# Mutating a nanobody against a CaMKII delta-like protein

The target is calcium/calmodulin-dependent protein kinase type II subunit delta-like, from Ptychodera flava.

Target sequence, possibly a single domain: MAKSFRRESGQRLHQSPLRATYTFSAGVIISLLLLGVKTTKADEDPKEEIIRITKEMLHAIDHRDFNTYRNMTVNYLSCFEPQTKGQLVEGLDFHKYFFDRFPISDGPTTIVNPRVHLFGTDVACIGYVRLRQRMVGSTAEVLQTQETRVWQKINGQWKLIHFHRSDS

Starting nanobody, numbered sequentially along the chain: QVQLQESGGGLVQAGGSLRLSCAASGSISSIDYMGWYRQAPGKEREFVAGIASDGITYYADSVKGRFTISRDNDTVYLQMNSLKPEDTAVYYCAALEIIDVDRERYVVYWGQGTQVTVSS

Backbone model:
Amino acid sequence: MAKSFRRESGQRLHQSPLRATYTFSAGVIISLLLLGVKTTKADEDPKEEIIRITKEMLHAIDHRDFNTYRNMTVNYLSCFEPQTKGQLVEGLDFHKYFFDRFPISDGPTTIVNPRVHLFGTDVACIGYVRLRQRMVGSTAEVLQTQETRVWQKINGQWKLIHFHRSDS
Amino acid sequence: QVQLQESGGGLVQAGGSLRLSCAASGSISSIDYMGWYRQAPGKEREFVAGIASDGITYYADSVKGRFTISRDNDTVYLQMNSLKPEDTAVYYCAALEIIDVDRERYVVYWGQGTQVTVSS
């Protein structure tokens, strides 16, 4: 019974009536509450937050949404990729070429056994195995990569600053 | 295998111009992208400019309006105008071969580099 509000707020009964102080602009407050519907994410476990933003970024990559990807990364993003022959490469603008050239990858994608390490409140490292299901010709295949990504909170937003990707 | 040979580096005064060339040879039929990266002492190798086989170009913000990349089949050129001391680096040619588009597999080939030095 008392849990009926749990999904909407995702929290206990202590939703602050601070917004009630704004009752003179109730329409705005109600709209923000409906949009903010939300803010149950404000209590999100920091490790789960890193997993969630990593999934959001991978979705943008798979759907070739460069604008979302760029907004989640820094301009000086560095990386190791498979078959770059061990060169550490810096510069986000080069990544746009890959978004332009590879078709949308809308098959199922799974992150397996993600492990998050937090360093204070502003830095995180996540490692996982990424599985993507693809049709290659007439055959269904699963593409596997191992990925490590380093996130830094900059001006209140998590940004990807480095990654290492390998395949098997 | 693909081999890349850079040329055109050298010493130039600030405000000057240089033109780099990179010729690809070997098994080059599948090269889709050629470009330039640079590495100054103590810094990471950073992207400068690139061009795809369909003529689409890509530039780092730091060189837009000053550098122009162009391609004639298996040779890529980088025209560098209004050079600054900050452009001093070893410039590496890179070529990218797409092996399998469905599996998102590719190979990058690197040249040996050519030194560009811009004196103030």

All structures and binding effects here are computed rather than measured.

## E to M at position 104

Does mutating the binder's E to M at position 104 help, hurt or make no difference?

Prediction: It hurts.

In the binder's CDR3 loop, E104 forms salt bridges with target R64 and R132 and rests against target F102. Methionine still touches R64 and F102, but it has no charge to pair with the arginines, which probably explains the drop. The starting design remains the baseline.

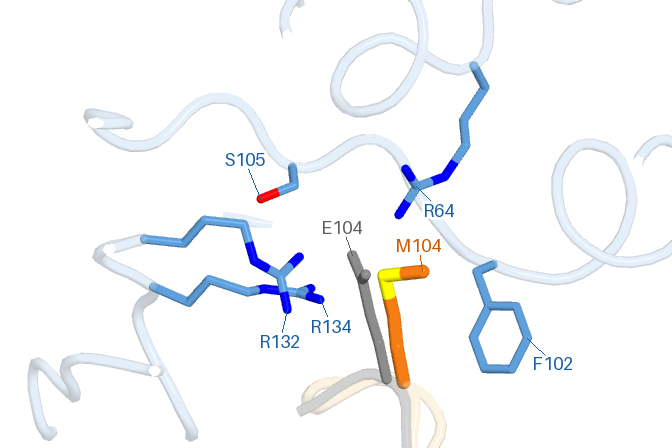
E to M at position 104 near target R64, F102 and R132, with the old side chain in gray, the new one in orange and target residues in blue. The close-ups each come from a single predicted structure, whose polar contacts are dashed; the text counts only contacts that most of the models share.

## E to K at position 104

With E to K at position 104, would the binder hold the target more firmly?

Prediction: No, far less firmly.

This candidate yields no reliable bound structure, so there are no new contacts to inspect. Lysine brings a positive charge to a spot where glutamate pairs with two target arginines, making repulsion a plausible cause. E104 stays.

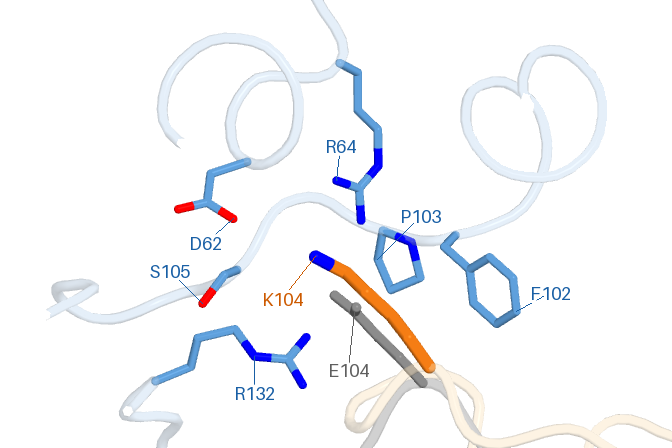
E to K at position 104, with target D62, R64, F102 and R132.

## A to P at position 52

Does A to P at position 52 make a better, worse or equivalent binder?

Prediction: A far worse binder.

A52, in CDR2, only grazes target Y97 and R101, yet the proline candidate cannot be placed on the target with confidence. Proline restricts the backbone and removes a hydrogen bond donor, so it may distort the binder's own structure. The baseline keeps alanine.

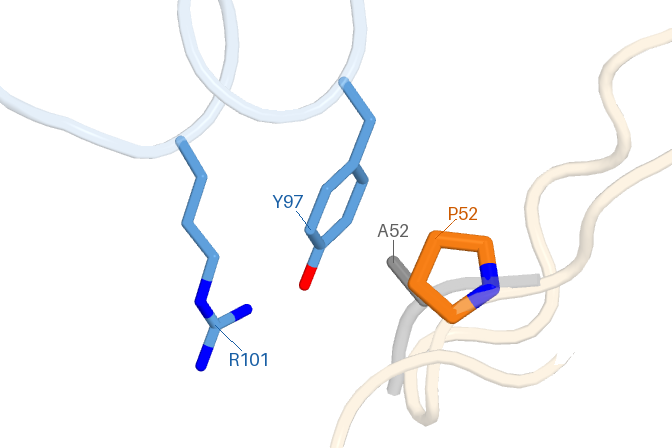
A to P at position 52, beside target Y97 and R101.

## D to A at position 102

Is D to A at position 102 helpful, harmful or neutral?

Prediction: Neutral.

The binder's D102, in CDR3, lies against target V136, and alanine does the same. Valine offers no charge to pair with, so the carboxylate seems to contribute little here. The baseline is unchanged.

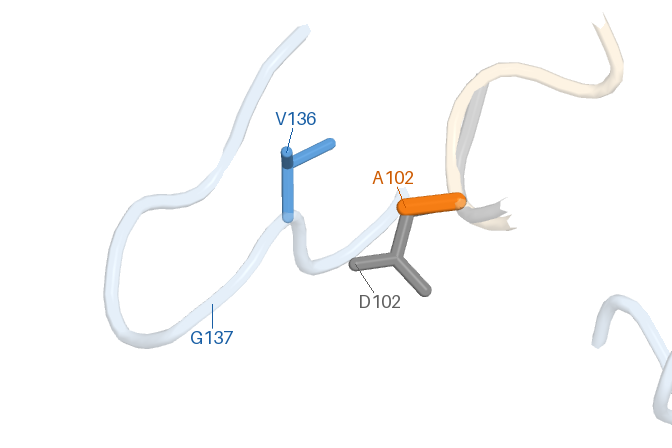
D to A at position 102, with target V136 and G137.

## Y to H at position 106

Would Y to H at position 106 give the binder a firmer grip?

Prediction: No, about as firm as before.

Y106 in CDR3 leans on target F98. Histidine keeps that contact and also meets target Q83, while binder R105 gains a salt bridge to target D167. The smaller ring appears to be an adequate substitute, but the extra contacts bring no clear benefit, and Y106 stays.

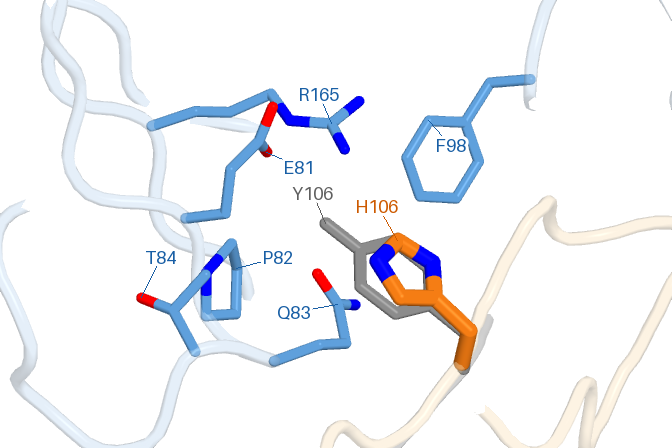
Y to H at position 106, with target Q83, F98 and their neighbors.

## V to Q at position 107

Is the binder better, worse or equivalent with V to Q at position 107?

Prediction: Equivalent.

This CDR3 valine just brushes target Q83, whereas the longer, polar glutamine lies against target K85. The side chain is probably too peripheral for the exchange to matter, and the mutation is not kept.

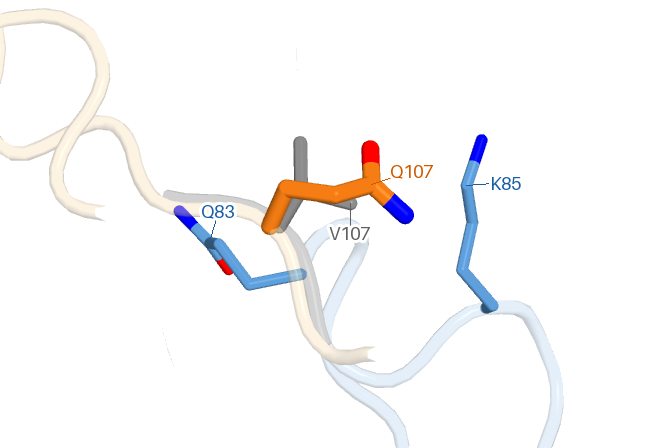
V to Q at position 107, near target Q83 and K85.

## Y to E at position 33

How does Y to E at position 33 rate: helpful, harmful or neutral?

Prediction: Very harmful.

In CDR1, Y33 sits against the aromatic rings of target F94 and Y97. With glutamate, no dependable complex emerges. It may give up the ring contacts without placing its charge anywhere useful, though there is no reliable structure to check this against. The baseline stands.

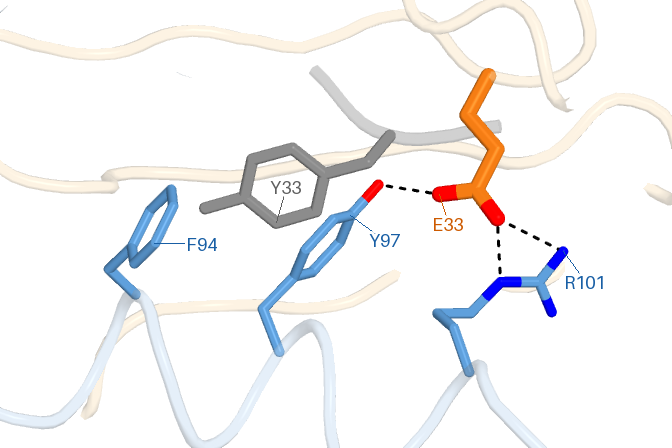
Y to E at position 33, with target F94, Y97 and R101.

## D to Y at position 102

Would the binder hold on more tightly with D to Y at position 102?

Prediction: Yes, more tightly.

Tyrosine keeps the contact with target V136 and extends to target P103. Elsewhere, binder I98 meets target R101, and binder E104 comes close to the like charge of target D62.

Since alanine here is neutral, the gain probably comes from the broad ring rather than from removing the charge. This candidate becomes the baseline.

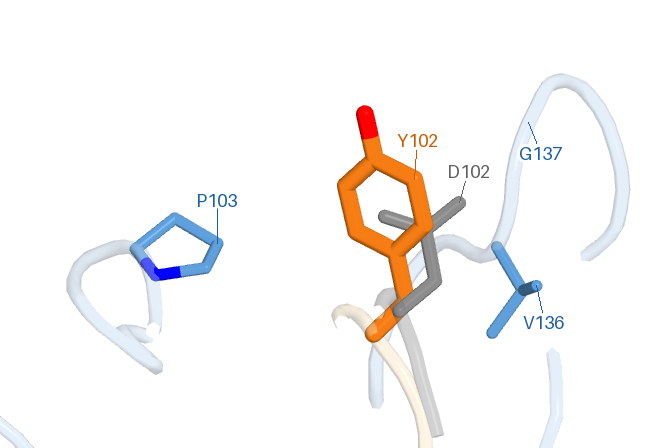
D to Y at position 102, with target P103, V136 and G137.

## Y to D at position 33

Evaluate Y to D at position 33: better binder, worse binder or equivalent?

Prediction: A better binder.

The ring's contacts with target F94 and Y97 give way to a hydrogen bond with Y97 and a salt bridge with target R101, both taken over from binder D32. The whole binder shifts, bringing its F47 against target Y97, its Y58 against target R101 and its A60 against target D93. Binder E46 also leaves the like charge of target E90.

Glutamate carries the same charge and fares badly, albeit on the previous baseline. That suggests aspartate's shorter reach is what suits this site. D33 joins Y102 in the baseline.

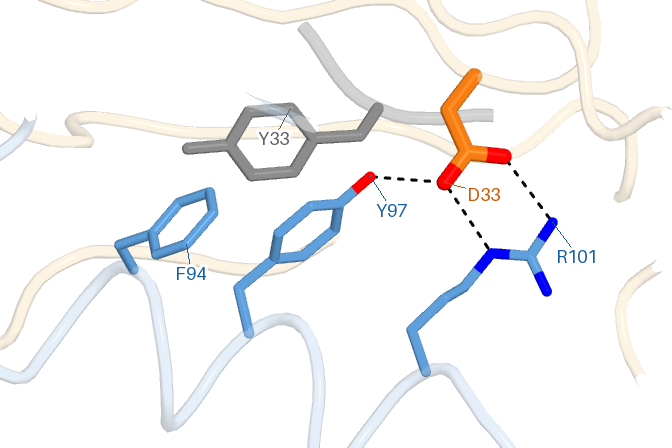
Y to D at position 33, with target F94, Y97 and R101.

## I to L at position 98

Does I to L at position 98 help, hurt or leave binding as it is?

Prediction: It hurts.

Both versions of this CDR3 residue touch target F102. Meanwhile, binder E104 trades a salt bridge with target R165 for one with R64, and binder V108 gains a backbone hydrogen bond to target Q83.

These contacts do not explain the loss. Isoleucine branches closer to the backbone and may support the loop's shape better. I98 stays.

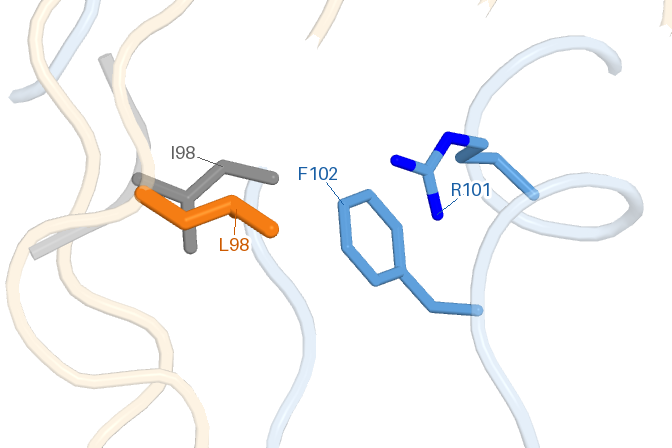
I to L at position 98, beside target R101 and F102.

## V to T at position 108

With V to T at position 108, would the binder grip more firmly?

Prediction: Yes, more firmly.

In the baseline, this CDR3 valine simply rests against target Q83. Threonine has a similar shape but carries a hydroxyl, which hydrogen bonds to the backbone of Q83, and the two residues also pair backbone to backbone.

Nearby, binder L96, Y106 and V107 gain contacts with target F102, F98 and K85, respectively, although binder E104 loses its salt bridge to target R165. The added polar anchor may help seat the loop. T108 is carried forward.

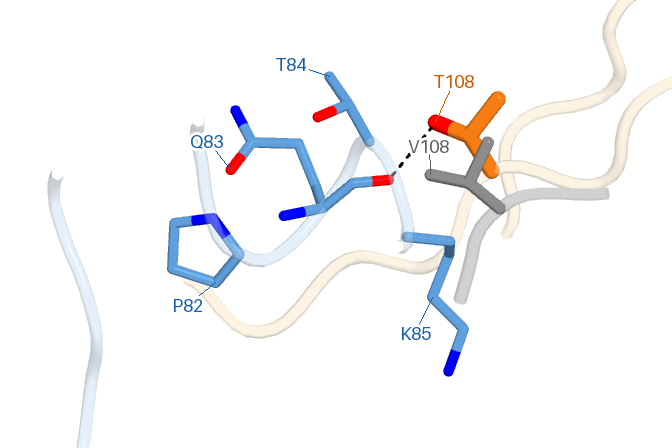
V to T at position 108, with target P82, Q83, T84 and K85.

## D to Y at position 33

Is the reversal, D to Y at position 33, helpful, harmful or neutral?

Prediction: Very harmful.

Tyrosine returns to target F94 and Y97, and binder D32 resumes the bonds to target Y97 and R101. However, binder F47 loses Y97, binder Y58 loses R101, and binder E44 loses a backbone hydrogen bond to target E90.

Making those polar links from position 33 seems to allow a better fit across the wider interface. The baseline keeps D33.

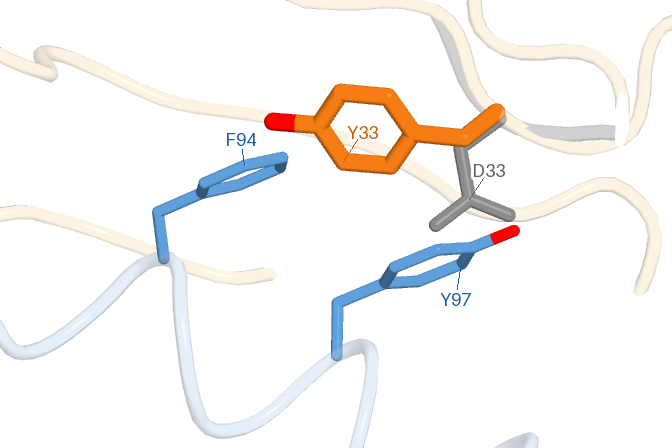
D to Y at position 33 near target F94 and Y97, with the old binder overlaid on the new pose.

## T to N at position 108

Would T to N at position 108 strengthen the binder's hold?

Prediction: No, it holds about as firmly as before.

Asparagine preserves the backbone pairing with target Q83 but lacks threonine's side-chain hydrogen bond. Binder E104 gains a hydrogen bond to target S105. Either that compensates, or the backbone pairing matters more than the hydroxyl itself. T108 stays.

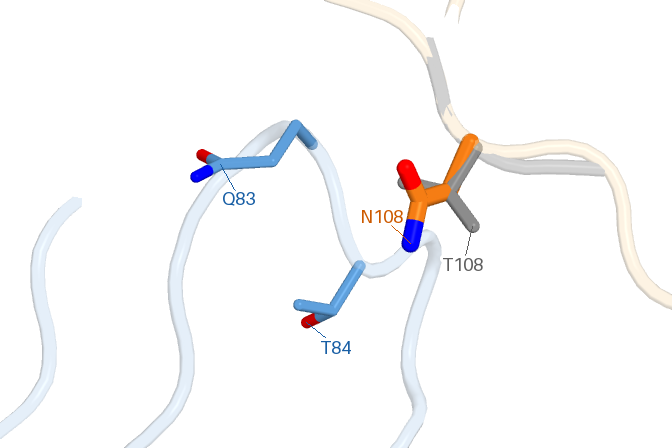
T to N at position 108, next to target Q83 and T84.

## E to Y at position 104

Does E to Y at position 104 give a better, worse or equivalent binder?

Prediction: A worse binder.

In this baseline, E104 forms salt bridges with target R132 and R134. Tyrosine hydrogen bonds to target S105 and R134 and lies against target R132 and L143. As with methionine, neutral contacts apparently cannot replace a negative charge among these arginines. E104 is retained.

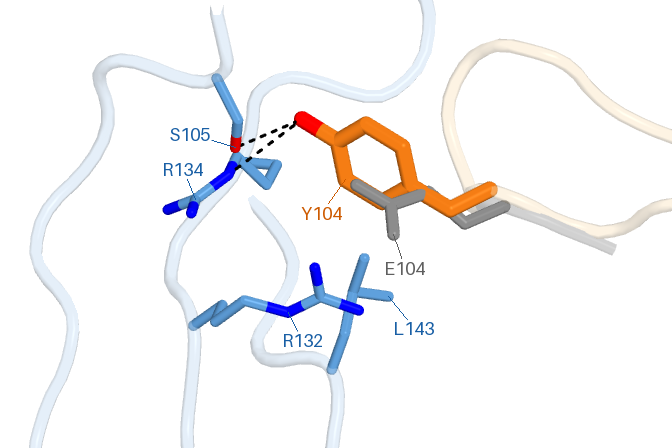
E to Y at position 104, with target S105, R132, R134 and L143.

## Y to D at position 58

Rate Y to D at position 58: does it help, hurt or change little?

Prediction: It hurts badly.

Y58, in CDR2, spreads across target Y97, D100 and R101. The aspartate candidate has no trustworthy bound structure. Losing the ring's broad surface and adding a negative charge near target D100 are both plausible causes. The baseline keeps Y58.

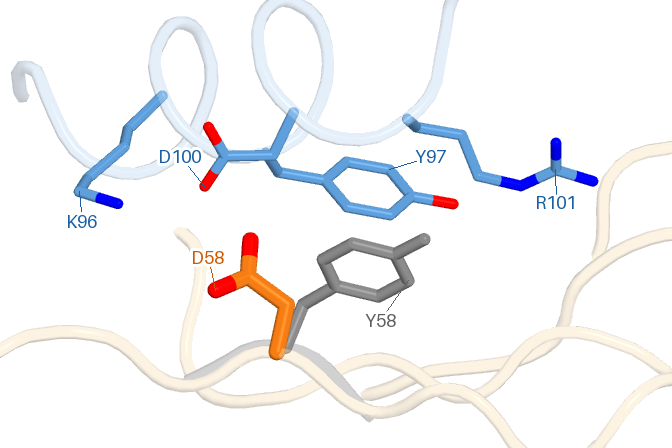
Y to D at position 58, overlaid on the earlier design's pose, with target K96, Y97, D100 and R101.

## The resulting design

The best design combines D to Y at position 102, Y to D at position 33 and V to T at position 108. It is predicted to bind far better than the start, and its interface is modelled with confidence.

Final sequence: QVQLQESGGGLVQAGGSLRLSCAASGSISSIDDMGWYRQAPGKEREFVAGIASDGITYYADSVKGRFTISRDNDTVYLQMNSLKPEDTAVYYCAALEIIDVYRERYVTYWGQGTQVTVSS

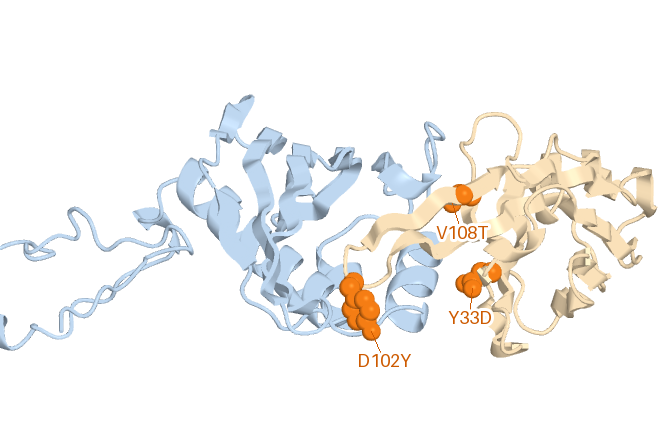
The final complex, with the target in pale blue, the binder in pale orange and the mutated side chains as orange spheres.

## What this target wants from a binder

The predictions favor well-placed acidic side chains facing the target's arginines: a short aspartate at binder position 33 for target R101 and Y97, and glutamate at 104 for target R132 and R134.

They also favor covering the target's aromatic patch of F94, Y97, F98 and F102. The binder's Y58 and I98 both appear to matter here, alongside contacts from its F47, L96 and Y106. Tyrosine is preferred at binder position 102, beside target V136. At 108, a small polar residue such as threonine or asparagine suits the backbone pairing with target Q83. Binder R103 and framework residues Y37, E44, R45 and W110 also make contacts, though no candidate tests them.

The changes to avoid are neutral or positive replacements at 104, proline at 52, aspartate at 58, leucine at 98, and glutamate or a return to tyrosine at 33. Side chains as alike as D and E, or I and L, are not interchangeable in these predictions.